Designing a nanobody against 2-hydroxychromene-2-carboxylate isomerase

How do you grip a surface that is part grease, part charge and part bare backbone? That is the problem at this site on 2-hydroxychromene-2-carboxylate isomerase from Pseudomonadota, where loops bearing aromatic rings and exposed peptide groups lie beside helical residues, several of them charged. Every structure and outcome here comes from computation, with nothing measured by experiment.

Our target is: MIEPDFITDLGSPNAYLVHKVLPQIESRTGARFRYRPCLLGGIFKETGNQSPFFAFADIKHKLDYEMLEVRRYVAAHDLTAFKFNSHFPMNTLTLMRMAASVELDAPDQLRAFFDAGFVGMWELDRDFTQDEVIRAHFSDAGFDADRLLARTSDTEVKAHLIANTQDAVGRGVFGMPTIFVGEEMFYGKERLAQIEAQILRQLS

Our starting nanobody is: QVQLQESGGGLVQAGGSLRLSCAASGNISGFGIMGWYRQAPGKEREFVAAIDNSGSTKYADSVKGRFTISRDNAKNTVYLQMNSLKPEDTAVYYCASLITQYWGQGTQVTVSS

A model of the two together, with the target as the first chain:
Amino acid sequence: MIEPDFITDLGSPNAYLVHKVLPQIESRTGARFRYRPCLLGGIFKETGNQSPFFAFADIKHKLDYEMLEVRRYVAAHDLTAFKFNSHFPMNTLTLMRMAASVELDAPDQLRAFFDAGFVGMWELDRDFTQDEVIRAHFSDAGFDADRLLARTSDTEVKAHLIANTQDAVGRGVFGMPTIFVGEEMFYGKERLAQIEAQILRQLS
Amino acid sequence: QVQLQESGGGLVQAGGSLRLSCAASGNISGFGIMGWYRQAPGKEREFVAAIDNSGSTKYADSVKGRFTISRDNAKNTVYLQMNSLKPEDTAVYYCASLITQYWGQGTQVTVSS
């Protein structure tokens, strides 16, 4: 079984878009993507990068093209529930510490945690800077949200998210979505055909 | 749908100051990434400044150090403080919502020598 790494943060709209398409690749290839919680803001800090949705403000045609590509992706994959979050960009430190705690405590629930979080962020326009919004949303999704929020202050959880983020930077990650198939790095939502081809190459 | 209304333009002497406001209304819940652009007679519209929800800012080189973009999310308003104005700053100034790609109607700024 091939287990590609999906370097991801709930605050990335392009990571949401990839997340929604990965099950099709898993069905076709038998691969199982391993979700790796990393803090995108930490990656940006370490690499000097920034979100393309802000970086291209001074090159308006590039910004317009970035938005066109989002619309194309949504249309191509029939992602009619997608809504660009009105609170974007959002500090996702609390959310990503919750994800890190799930990776530590209940790794078999990690995929479901990301699915619930991506829905809240990119389909339901949730303001996840508010702990009460986080608590209500994840409780409705079947998580013990009080426990997850409490875990965000634990040194073990903080250190785990830092380690994941530092490991990603050390492997060359500068943004999201990023997928590794073995040691082969792929950046961007537009790389899925190449990712699938690499998975199939490694299976043979 | 977002509606954007600029105000605060006018005639000012070189070296003077103006403060532009951009009030957003309609179906919004906060502002993602907002910007100011300007268009001088006979020229293409050009970038001036941008600000995101976290307060991160970006400026065109030609205005850096003289102009300051800010926001008041409680009022759904973005501001452009323009100091040390030059005749070259004469333009129609437009507010934009960069994610939703909406534009205001513009406000005229004229800097006399």

Numbering is sequential along each chain, with no antibody scheme. At the outset, the binder's CDR1 and CDR2 meet the target's loops around Phe54 and Pro89, CDR3 reaches Leu63, Met67 and Arg71, and the framework covers Ala57 and Lys60. All substitutions are in the binder, and each mutant is compared with the parent, the best design so far.

1. Predicted binding by the Asn53→Gly mutant trails that of the parent. In CDR2, asparagine hydrogen-bonds to the target backbone at His87 and Phe88, whereas glycine only grazes the target's Phe88 and Pro89. Removing the side chain probably costs this loop an anchor, so we keep asparagine.

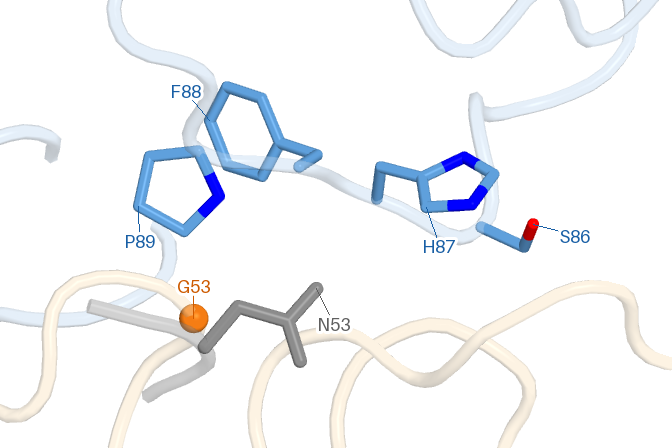
Asn53→Gly beside the target's Ser86, His87, Phe88 and Pro89, with old side chains gray, new ones orange and target residues blue. The close-ups each come from a single predicted structure, whose polar contacts are dashed; a bond that most other predictions lack is treated as absent in the text.

2. Under Ser29→Leu, modelled affinity goes down. This CDR1 serine brushes the target's Ser86 and His87. Leucine presses against Ser86, but elsewhere the binder's Tyr37 leaves target Lys60, and its Gln101 loses a hydrogen bond to target Asp64. The extra bulk may shift the whole binder. Serine stays.

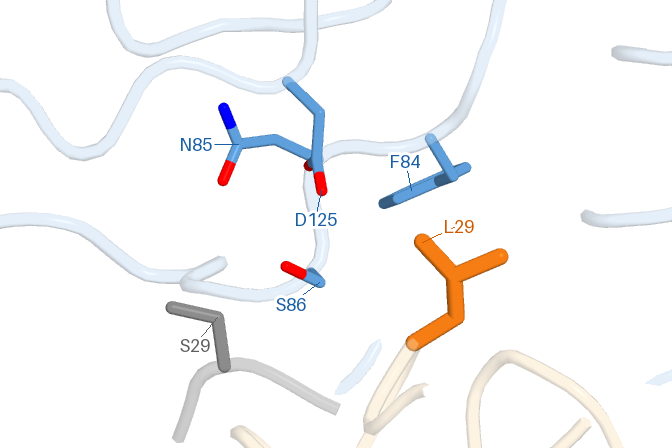
Ser29→Leu near target Phe84, Asn85 and Ser86, with the old binder laid onto the new pose.

3. The Ile28→Pro mutant is classed as affinity-enhancing in the prediction. Isoleucine makes no stable contact, and proline scarcely reaches target Ser86. However, the binder's Ser29 and Asn53 gain hydrogen bonds to the target backbone at Phe84 and Ser86, respectively. Proline may stiffen CDR1 in a useful shape. This becomes the parent.

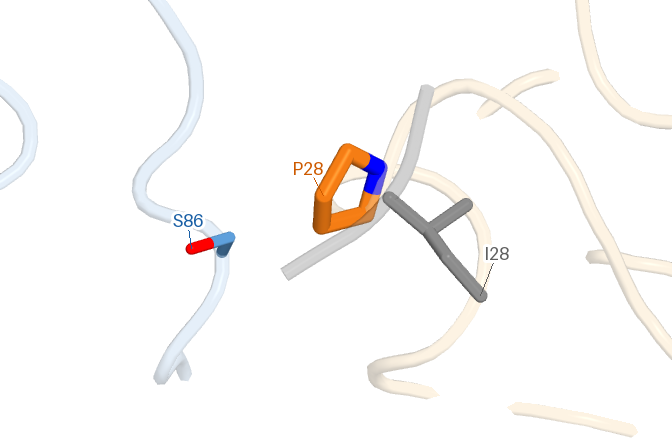
Ile28→Pro beside target Ser86.

4. The computed outcome of Lys58→Phe is a large loss in binding. This CDR2 lysine lies against target Phe54, hydrogen-bonds to the backbone of Ala55 and forms a salt bridge with Asp58. An aromatic ring can supply neither polar interaction, and the mutant has no reliable pose. We keep lysine.

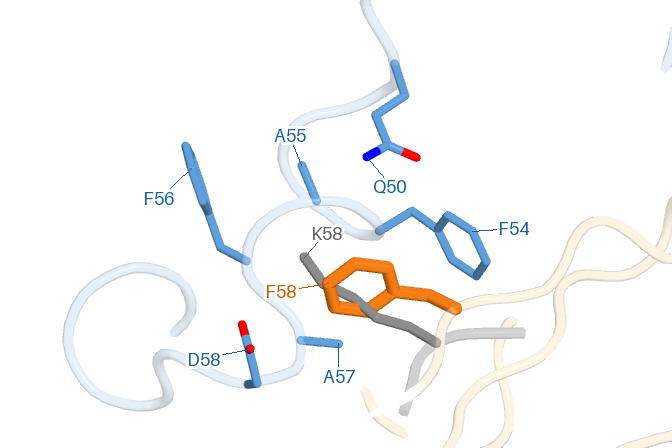
Lys58→Phe near target Phe54, Ala55 and Asp58.

5. Next comes Ser29→Lys/Ile99→Phe, predicted to bind far more loosely than the parent. Ser29 bonds to the target's Phe84 backbone, while Ile99, in CDR3, nestles among the target's Phe53, Met67 and Phe84. Either larger residue could crowd its site, but with no trustworthy pose we cannot assign blame. Neither is kept.

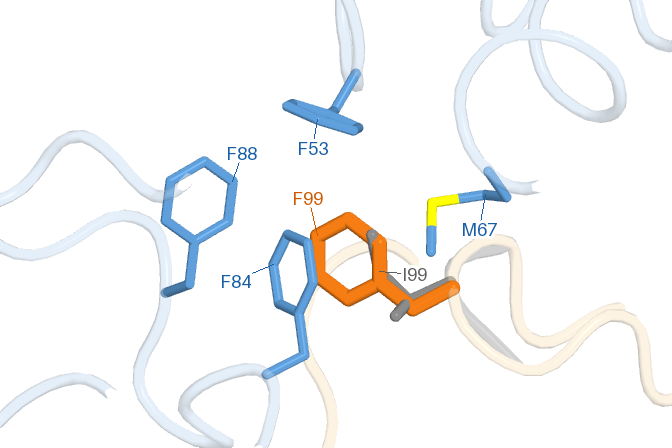
Ile99→Phe among target Phe53, Met67, Phe84 and Phe88.

6. Modelled binding by the Asp52→Asn mutant falls far behind the parent's. Both CDR2 side chains rest on target Phe54 and Pro89, so local packing does not explain this. The binder's Ser29 and Asn53 do lose their bonds to the target backbone at Phe84 and Ser86. Perhaps the carboxylate organizes the binder's loops. Aspartate stays.

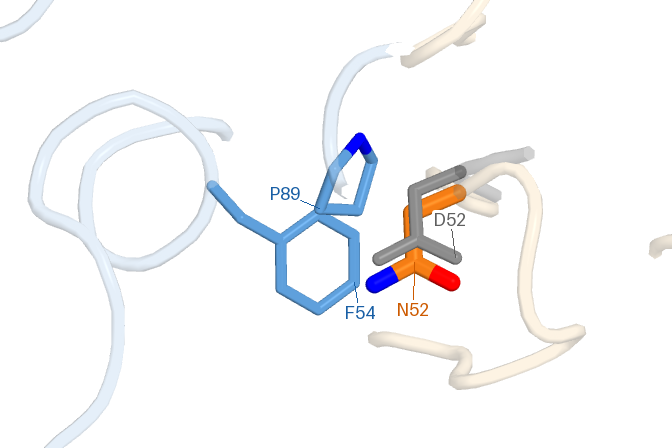
Asp52→Asn against target Phe54 and Pro89.

7. Under Lys58→Ala, expected affinity drops sharply. Alanine is too short to replace lysine's contacts with target Phe54, Ala55 and Asp58, and no convincing pose emerges. Since small and large nonpolar replacements both fare badly, lysine's reach and polar tip probably matter. The parent stands.

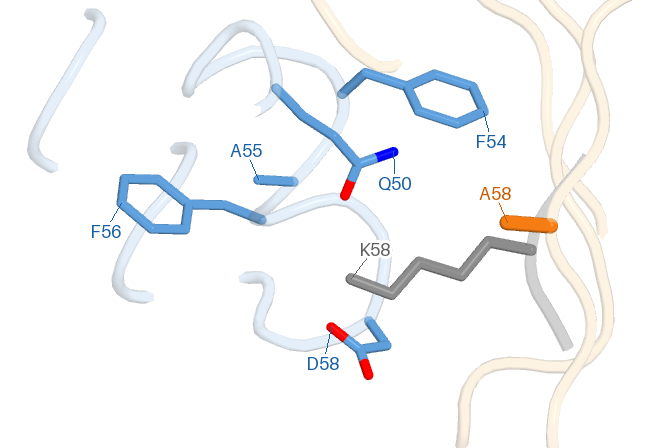
Lys58→Ala near target Phe54, Ala55 and Asp58.

8. For Asp52→Trp/Thr57→Val, the prediction is strongly affinity-reducing. In the parent's CDR2, aspartate sits against target Phe54 and Pro89, and threonine just skims Phe54. The mutant cannot be placed with confidence. Losing the carboxylate again is a plausible cause, although tryptophan's bulk or the valine could contribute. Both are discarded.

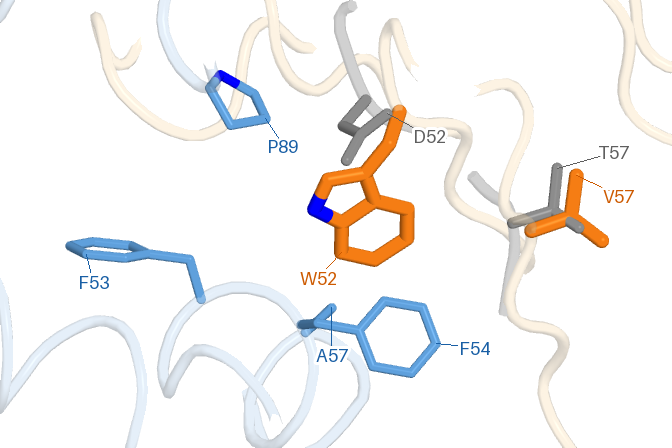
Asp52→Trp/Thr57→Val near target Phe53, Phe54, Ala57 and Pro89.

9. The modelled outcome of Asn53→Arg is an improvement in binding. Asparagine now bonds to the target backbone at Ser86 and Phe88. Arginine keeps the first bond, gives up the second and lies against target His87. Its long side chain seems to add packing while still donating a hydrogen bond. We carry it forward.

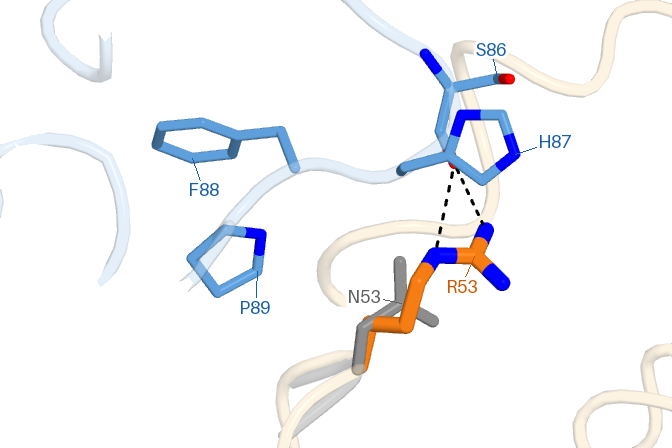
Asn53→Arg along target Ser86, His87, Phe88 and Pro89.

10. With Ile33→Val/Ser54→Leu, we have a tighter predicted binder than the parent. In CDR1, valine keeps isoleucine's contact with target Phe54 but releases Phe53 and Phe88. In CDR2, leucine covers target Pro89, which serine hardly reached. The binder's Arg53 adds bonds to the target's His87 and Phe88 backbone, while its Ser29 trades the Phe84 bond for packing on Ser86, and its Lys58 loses the salt bridge. The pair may seat CDR2 better, though we cannot divide the credit. Both enter the parent.

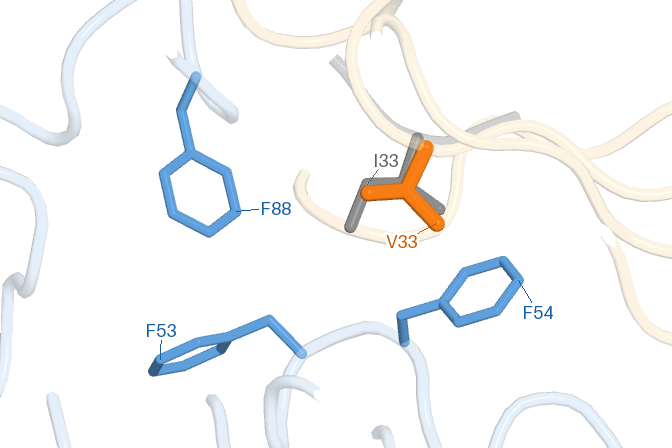
Ile33→Val near target Phe53, Phe54 and Phe88.

11. Computed binding by the Val33→Leu/Leu54→Ser mutant lags far behind the parent's. Leucine at 33 adds target Phe53 to valine's Phe54 contact, while serine largely uncovers Pro89. The binder's Lys58 regains its salt bridge, but its Arg53 loses all three bonds to the target backbone. That network appears to matter more, though either substitution could disrupt it. We keep neither.

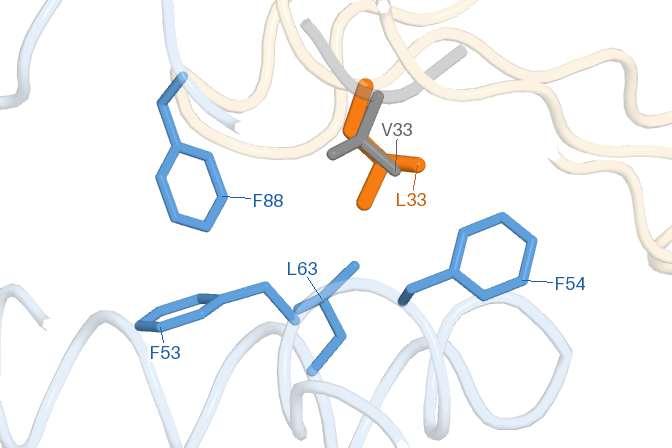
Val33→Leu near target Phe53, Phe54, Leu63 and Phe88.

12. Under Ser56→Asn, predicted affinity holds steady. Both small polar residues lean on target Phe54 from CDR2. The binder's Leu54 picks up target Met90, without evident benefit, and the parent stands.

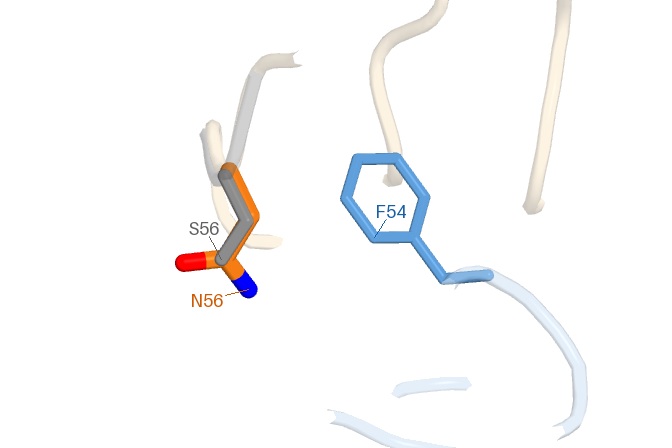
Ser56→Asn beside target Phe54.

13. The Ser56→Ile mutant is modelled as affinity-neutral. Isoleucine, like serine, contacts target Phe54, while the binder's Lys58 recovers its salt bridge and loses packing on target Ala55. A greasier side chain seems to buy nothing here, so serine stays.

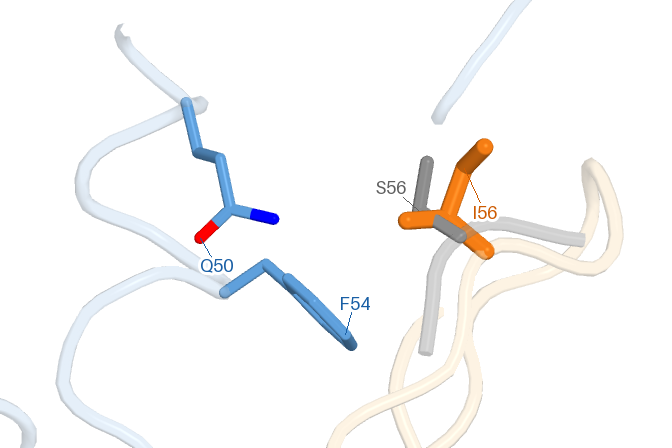
Ser56→Ile near target Gln50 and Phe54.

14. The expected outcome of Gln101→Gly is essentially no change in binding. This CDR3 glutamine hydrogen-bonds to target Asp64 and Arg71 and touches Met67, whereas glycine makes no lasting contact. The binder's Ile99 also leaves Met67, and the Lys58 salt bridge returns. Perhaps these changes offset each other, or the hydrogen bonds gain little over water. We retain glutamine.

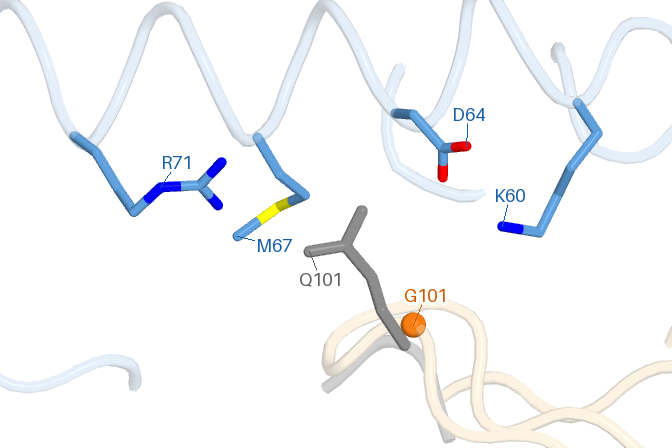
Gln101→Gly near target Asp64, Met67 and Arg71.

15. Now consider Ser29→Thr/Ser56→Tyr, predicted to bind about as tightly as the parent. Threonine adds target Phe84 to serine's Ser86 contact, tyrosine preserves the contact with Phe54, and the binder's Leu54 reaches target Met90. The extra contacts bring no net gain, so neither substitution is adopted.

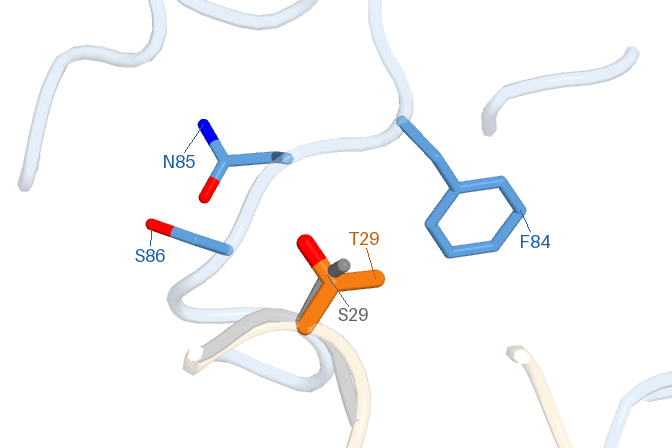
Ser29→Thr near target Phe84, Asn85 and Ser86.

The best design is therefore mutant 10, carrying Ile28→Pro/Ile33→Val/Asn53→Arg/Ser54→Leu. It has a confidently modelled interface and is predicted to bind far better than the starting nanobody.

Its sequence is: QVQLQESGGGLVQAGGSLRLSCAASGNPSGFGVMGWYRQAPGKEREFVAAIDRLGSTKYADSVKGRFTISRDNAKNTVYLQMNSLKPEDTAVYYCASLITQYWGQGTQVTVSS

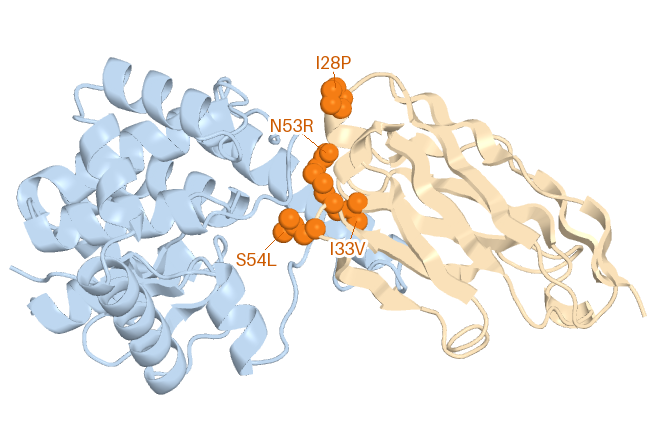
The final complex, with the target pale blue, the binder pale orange and side chains that differ from the start as orange spheres.

So what does this target want? The predictions favor a long hydrogen-bond donor at binder position 53, facing the target backbone from Ser86 to Phe88, with proline at 28 and the pairing of Val33 and Leu54 against target Phe54 and Pro89. They favor keeping the binder's Asp52 and Lys58, although the lysine's salt bridge appears dispensable. The binder's Tyr37, Phe47, Leu98, Ile99 and Trp103 supply aromatic and aliphatic packing, but none is tested alone. Position 56 accepts varied side chains, and 101 tolerates glycine.

The predictions argue against glycine at binder position 53, losing the acid at 52, nonpolar replacements at 58, bulk at 29, and combining Leu33 with Ser54. Above all, they favor changes that preserve CDR2's hydrogen bonds to the target backbone over those that simply add contact.